Student: The binder covers a patch of helix and loop on a DUF7662 domain-containing protein from Alphaproteobacteria, where a phenylalanine and two glycines lie among charged side chains.

The target sequence is MSKYDPLRRFLRRRGTKDVLLTFNEIERIIGGFLPKAAEAPGWWSNTQSPERNRIQSAAWLDAGYHAEPCKERERIRFRQNIDPK

The starting minibinder is SQRERDLAFARRMADAIQRAIESDSPEADYLIRRGKELLRSMPPSPEVEERMLELIRLNEENQRRLRERAQ

Predicted structure:
Amino acid sequence: MSKYDPLRRFLRRRGTKDVLLTFNEIERIIGGFLPKAAEAPGWWSNTQSPERNRIQSAAWLDAGYHAEPCKERERIRFRQNIDPK
Amino acid sequence: SQRERDLAFARRMADAIQRAIESDSPEADYLIRRGKELLRSMPPSPEVEERMLELIRLNEENQRRLRERAQ
Repeated sequence: MSKYDPLRRFLRRRGTKDVLLTFNEIERIIGGFLPKAAEAPGWWSNTQSPERNRIQSAAWLDAGYHAEPCKERERIRFRQNIDPK
Repeated sequence: SQRERDLAFARRMADAIQRAIESDSPEADYLIRRGKELLRSMPPSPEVEERMLELIRLNEENQRRLRERAQ
């Protein structure tokens, strides 16, 4: 079980197109501090590759979302990635 | 209750900050900043606020001690 599984469950239950969360809100959801590395926008990347397995991105991707760091510091927008058909 | 869960969470976070200070962790300053932001996102609690002020003081004393040992 990933430290970020609570974020996965939260986003899945929320089910809305846009979810805006601050670092503090995410920390309350996961029950612990985000690492210092999370201050870098790249930590929130949605890209998965065989060379790069990120346990944090698995959480929001499996919930059906993409993360987008906001211009404001310490704030992340999660957008549902349902493809238009 | 939600208040009880919030207090328990805040205490665990304060414990983490204290452990970082006591182990001379290079992340102690970062964790204090995160802790201050956490307090702003929570309902007021004099217990947690007072503990946070003490951790800030402890960190300042620890940094001074580390500078003195490096001389």

How do they meet?

Tutor: The complexes are models, so every contact and binding outcome is a prediction rather than a measurement. Binder M13, A16 and I17 in helix 1 gather around target F33, joined by L31 and R34 from helix 2. Binder Y30 hydrogen-bonds to the adjoining loop backbone, while binder R33 and R34 pair with target glutamates.

Student: The start is our working design, and all swaps are in the binder. What comes of Y to N at position 30, L to I at position 38 and M to R at position 42?

Tutor: Predicted binding is greatly reduced, with no reliable placement of the binder. Y30 ordinarily hydrogen-bonds to the backbone of target L34 and P35 and rests against target P35, K36 and E39. Asparagine may be too short for that, though the swaps near target R28 could contribute.

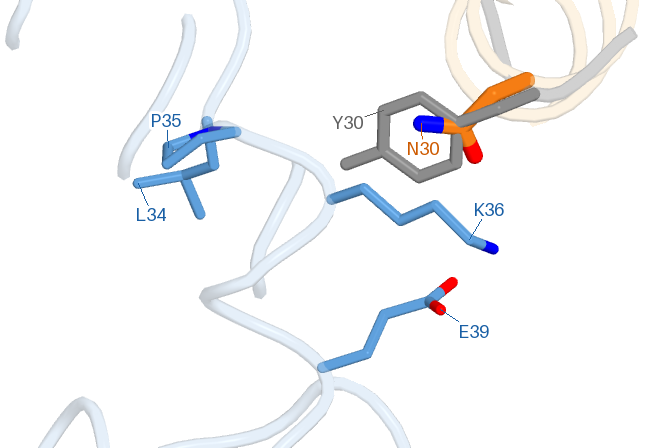
Y to N at position 30, overlaid on the earlier pose, with the old side chain gray, the new orange, and target L34, P35, K36 and E39 blue. Here and below, any dashes link polar atoms that lie close in one sampled model; some don't hold up in repeat predictions, and the text doesn't count them.

Student: What about F to L at position 9, E to T at position 27 and E to R at position 37?

Tutor: That design is inferior by the score. L9, in helix 1, keeps target R28 and G31 while trading target E27 for G32. T27 loses a faint touch on target K36. R37 replaces a like-charge pairing with a salt bridge to target E74, which looks helpful, so the contacts leave the decline unexplained.

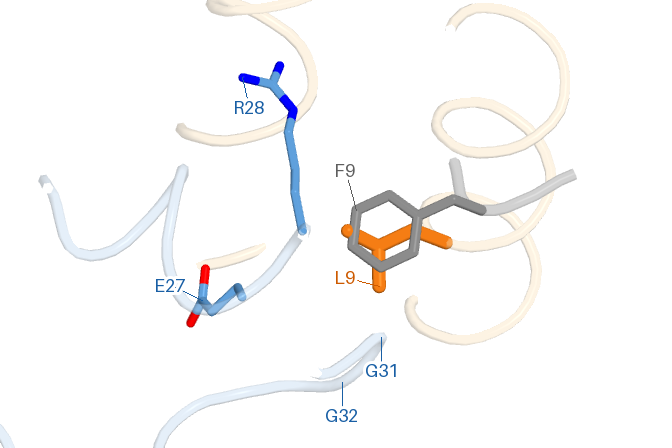
F to L at position 9, with target E27, R28, G31 and G32.

Student: And D to V at position 6 with R to L at position 34?

Tutor: Predicted binding is sharply reduced, and the pose is uncertain. R34 normally lies against target F23 and F33 and forms salt bridges with target E27 and E74. Leucine cannot pair with those charges, a plausible cause, although V6 also removes an acid near target R28.

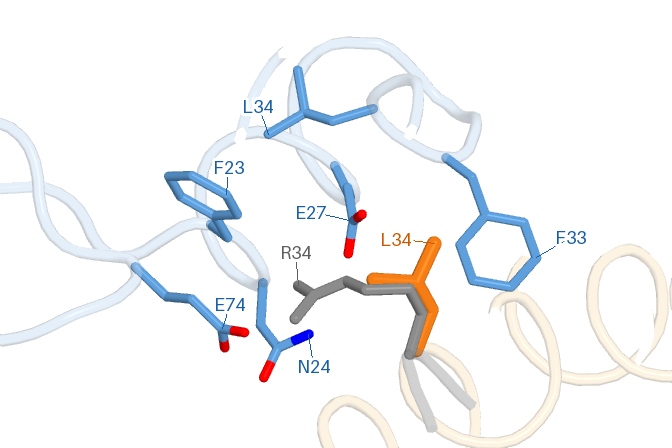
R to L at position 34, overlaid on the earlier pose, with target F23, E27, F33 and E74.

Student: How about Y to M at position 30 and L to W at position 38?

Tutor: It is far inferior by the score, and no dependable complex emerges. Methionine lacks the hydroxyl that tyrosine offers the target backbone, and tryptophan may crowd target R28, where L38 rests. Either could be responsible.

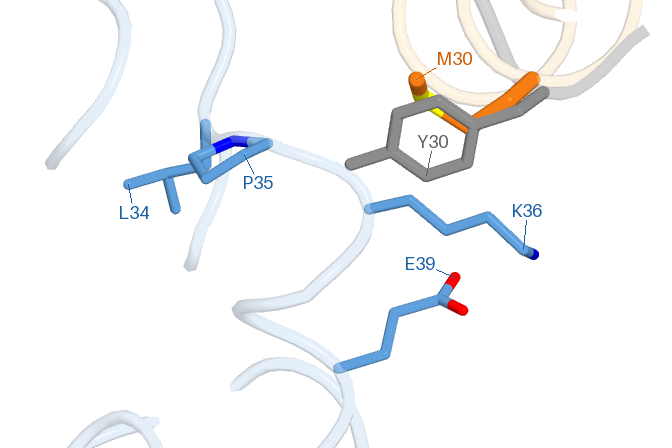
Y to M at position 30, overlaid on the earlier pose, with target L34, P35, K36 and E39.

Student: What follows from F to E at position 9 and S to R at position 41?

Tutor: Predicted binding is much reduced, leaving the placement unsettled. The ring lying across target E27, R28 and G31 becomes an acid, and a small serine near target N24 and R28 becomes a long cation. Lost packing and charge repulsion are both possible.

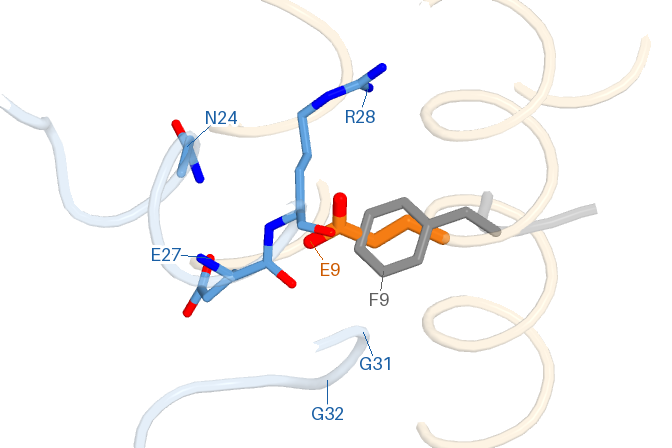
F to E at position 9, overlaid on the earlier pose, with target E27, R28 and G31.

Student: Suppose F to E at position 9 comes with L to Y at position 31?

Tutor: This too is far inferior by the score, without a trustworthy pose. Besides putting charge at a packing position, it enlarges a side chain that meets target F33, perhaps leaving that ring too little room.

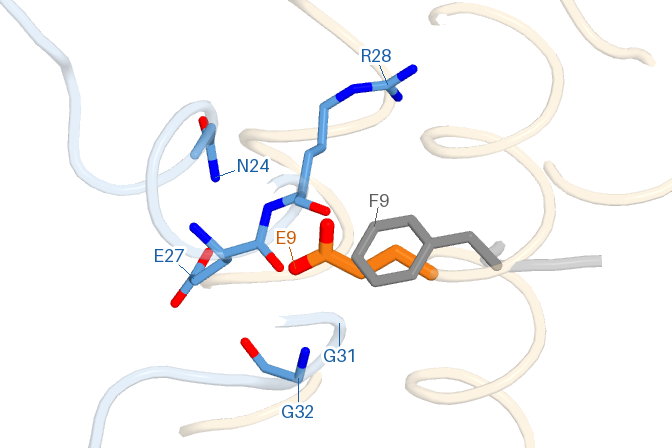
F to E at position 9, overlaid on the earlier pose, with target N24, E27, R28, G31 and G32.

Student: Take I to F at position 17, R to N at position 33 and E to L at position 37.

Tutor: Predicted binding is heavily reduced, and the new contacts are uncertain. N33 lacks the charge behind R33's salt bridges to target E39 and E74, while F17 adds bulk beside target F33. These may outweigh any relief from removing the acid near target E74.

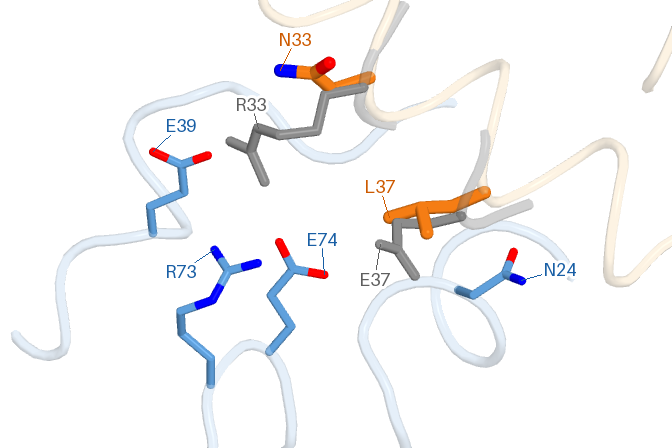
R to N at position 33 and E to L at position 37, with target N24, E39, R73 and E74.

Student: What of Q to K at position 2 and L to F at position 38?

Tutor: The design is inferior by the score and cannot be placed with confidence. Q2 has no lasting target contact, so suspicion leans toward the larger ring beside target R28, though that swap is not isolated.

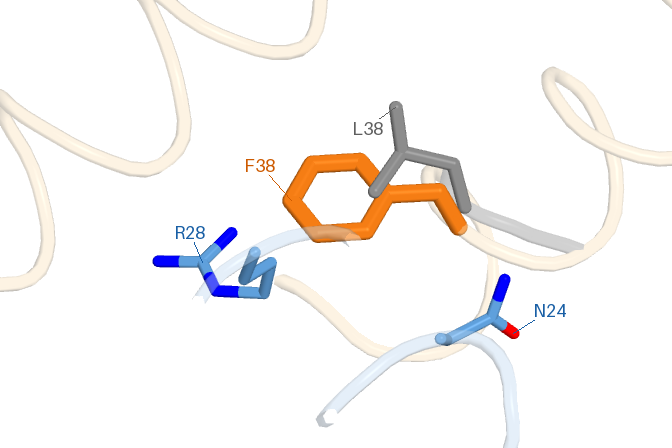
L to F at position 38, overlaid on the earlier pose, with target N24 and R28.

Student: And M to E at position 13, A to L at position 16 and L to H at position 31?

Tutor: Predicted binding is greatly reduced, with no convincing pose. All three original residues touch target F33. Adding charge, bulk and polarity together probably spoils the hydrophobic pocket that receives it.

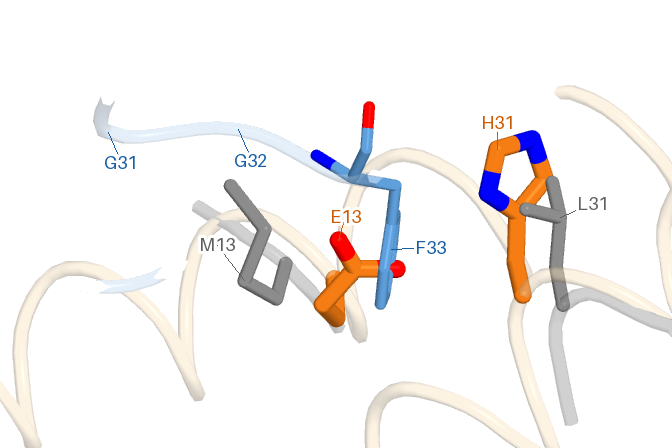
M to E at position 13 and L to H at position 31, overlaid on the earlier pose, with target G31, G32 and F33.

Student: How does F to L at position 9 fare with L to G at position 38?

Tutor: Predicted binding is improved, and this becomes the working design. L9 gives up target E27 but still covers target R28 and G31. G38 leaves target R28 and only grazes target N24, while binder E37 is no longer close to target E74. Smaller side chains may let the helices settle better, but neither swap earns the credit alone.

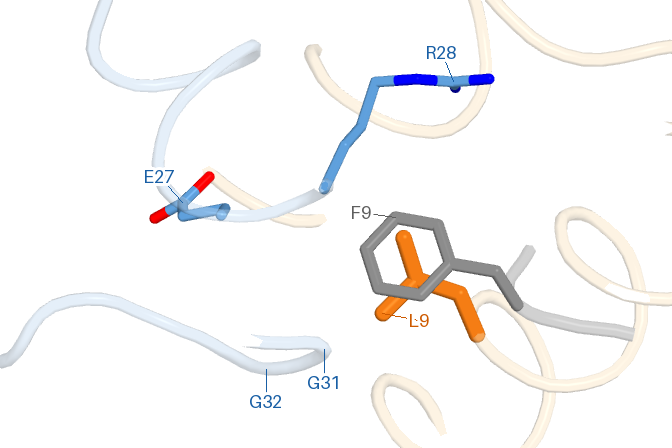
F to L at position 9, with target E27, R28, G31 and G32.

Student: From there, what about D to N at position 6 and M to Q at position 42?

Tutor: Predicted binding is reduced. In the working design D6 forms a salt bridge with target R28, which neutral N6 loses. Loop position 42 skims that arginine either way. Binder R12 also loses its hydrogen bond to the backbone of target G31, and binder E37 nears target E74 again, so the bridge may help seat the binder.

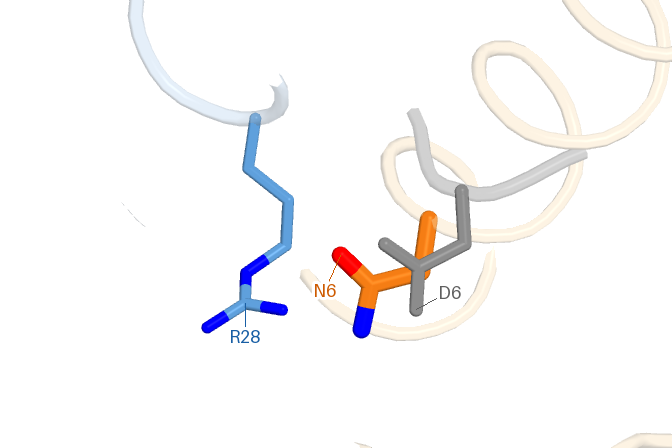
D to N at position 6, with target R28.

Student: And L to E at position 7 with I to V at position 17?

Tutor: The result is superior by the score, so both swaps carry forward. V17 keeps the contact with target F33 using less bulk, and position 7 has no stable contact before or after. Binder L9 gains target G32, but E37 approaches target E74. A subtly better fit is possible, though the contacts are mixed.

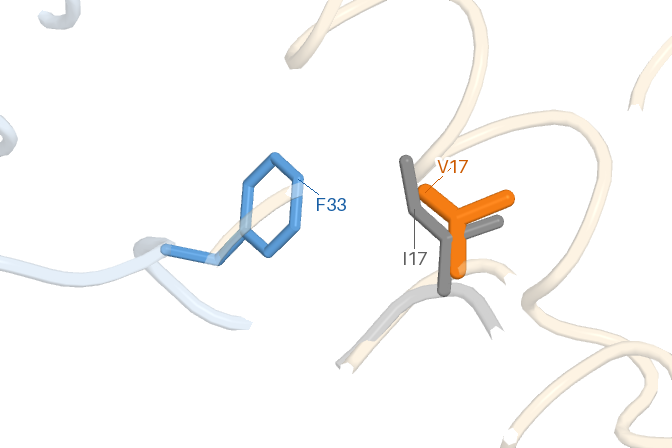
I to V at position 17, with target F33.

Student: What happens with M to I at position 13 and E to R at position 27?

Tutor: Predicted binding is strongly reduced. I13 retains target F33 but loses target E27. Binder R27 stays against target K36 and gains a hydrogen bond to the backbone of target L34, while Y30 loses both its backbone bonds. The arginine may be displacing a more useful partner.

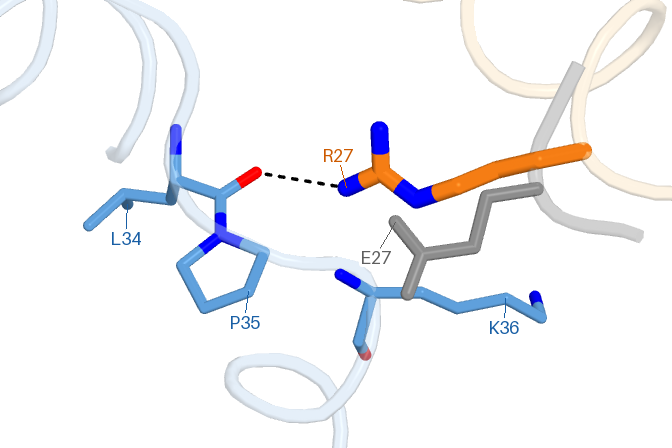
E to R at position 27, with target L34, P35 and K36.

Student: Consider E to D at position 27, R to L at position 34 and S to R at position 41.

Tutor: By the score it is far inferior, and its pose is unresolved. Leucine cannot supply R34's salt bridges or its hydrogen bond to target N24. That echoes the earlier L34 design, but a shorter acid beside target K36 and an arginine near target R28 may also matter.

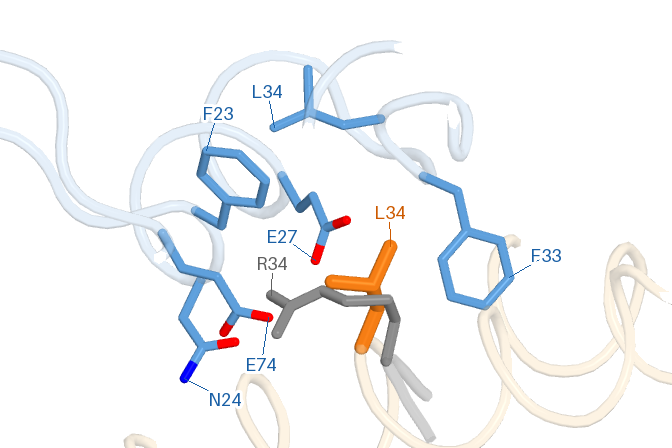
R to L at position 34, overlaid on the earlier pose, with target F23, N24, E27, F33 and E74.

Student: What about L to E at position 9 and L to Y at position 31?

Tutor: Predicted binding is greatly reduced, with no secure placement, as when these residues appeared together before. L9 covers target R28, G31 and G32, and L31 meets target F33. Glutamate may be costly to bury against the glycines, or tyrosine too large.

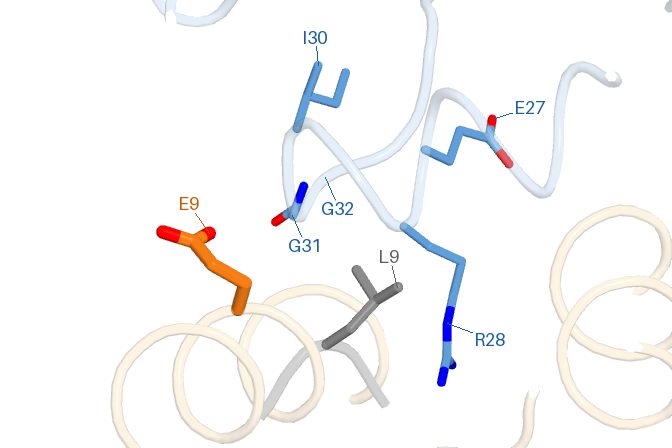
L to E at position 9, with target E27, R28, I30, G31 and G32.

Student: And Q to R at position 18, E to D at position 37 and L to Q at position 53?

Tutor: Predicted binding is improved, and the working design takes all three. Neither position 18 in helix 1 nor 53 in helix 3 steadily touches the target. D37 is shorter but remains near the like charge of target E74, and binder L9 loses target G32. The contacts do not explain this gain.

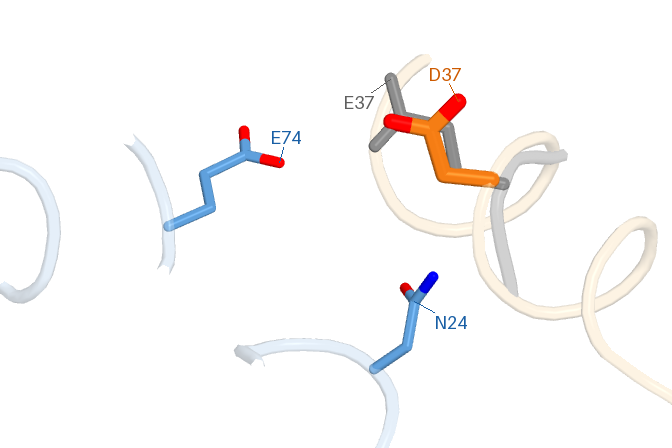
E to D at position 37, with target N24 and E74.

Student: How do L to N at position 31 and R to K at position 33 compare?

Tutor: They are inferior by the score. N31 still touches target F33, but is a polar partner for that ring. K33 pairs with target E74 in place of target E39. Binder Y30 gains a hydrogen bond to target E39 and binder E27 one to the backbone of target K36, yet Y30 loses both backbone bonds, apparently a poor exchange.

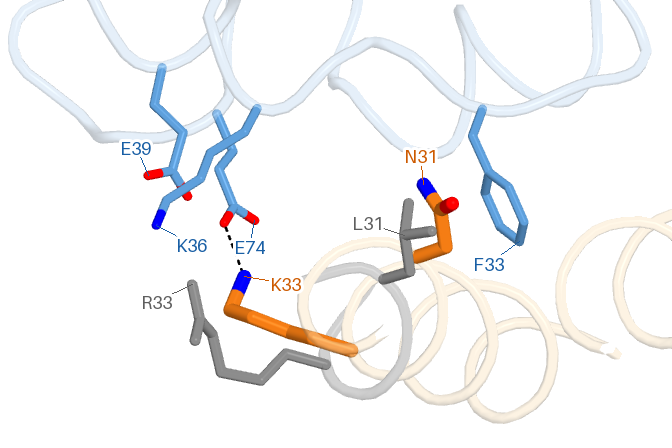
R to K at position 33 and L to N at position 31, with target F33, K36, E39 and E74.

Student: What of R to Q at position 12, L to V at position 31 and D to V at position 37?

Tutor: Predicted binding is sharply reduced. Q12 loses the backbone hydrogen bond to target G31. V31 keeps target F33, but binder V17 slips off it. V37 removes the like charge near target E74, and target N24 hydrogen-bonds to binder S41 instead of R34. A looser hold on the target loop may outweigh the charge relief.

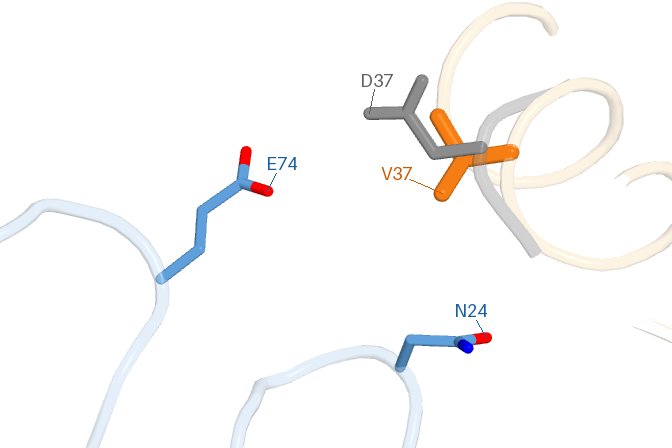
D to V at position 37, with target N24 and E74.

Student: And Y to L at position 30 with R to A at position 33?

Tutor: That design is far inferior by the score. L30 still touches target K36 and E39 but makes no backbone hydrogen bonds, and A33 loses the salt bridge to target E39. The binder shifts, with R34 losing target F23 and N24, which suggests those polar links help hold it in register.

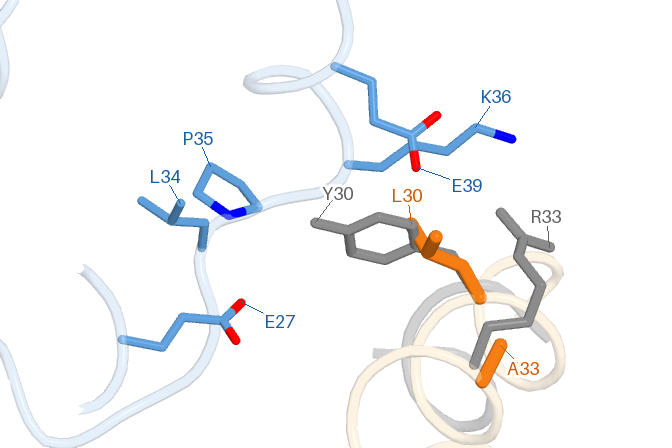
Y to L at position 30 and R to A at position 33, with target E27, L34, P35, K36 and E39.

Student: Which design is best overall?

Tutor: The working design carrying E7, L9, V17, R18, D37, G38 and Q53. Its predicted binding is greatly improved over the start, and its interface is modelled with confidence.

Its sequence is SQRERDEALARRMADAVRRAIESDSPEADYLIRRGKDGLRSMPPSPEVEERMQELIRLNEENQRRLRERAQ

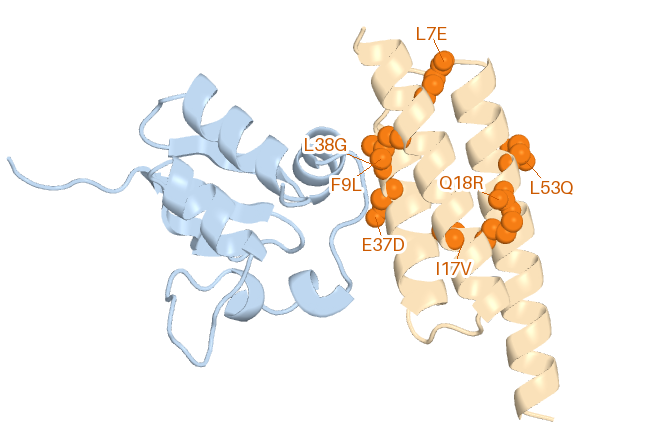
The whole final complex, target pale blue and binder pale orange, with side chains that differ from the start as orange spheres.

Student: So what does this target want from a binder?

Tutor: The predictions favor a hydrophobic pocket around target F33, built from binder M13, A16, V17 and L31, with L9 covering target R28 and G31. They favor hydrogen bonds to the target's loop backbone from binder R12 and Y30. Around these go complementary charges: binder D6 for target R28, R33 for target E39, and R34 for target E27 and E74, its long side chain also lying against target F23 and F33.

Because the swaps come in groups, the lessons for single positions are inferences. The predictions lean against an acid at 9, added polarity or bulk in the pocket, large rings at 38, arginine at 27 or 41, and replacing Y30, R33 or R34. Removing the acid at 37 brings no gain in the combinations tried. The favored designs keep modest nonpolar side chains around the target's phenylalanine and leave the tyrosine and arginine anchors intact.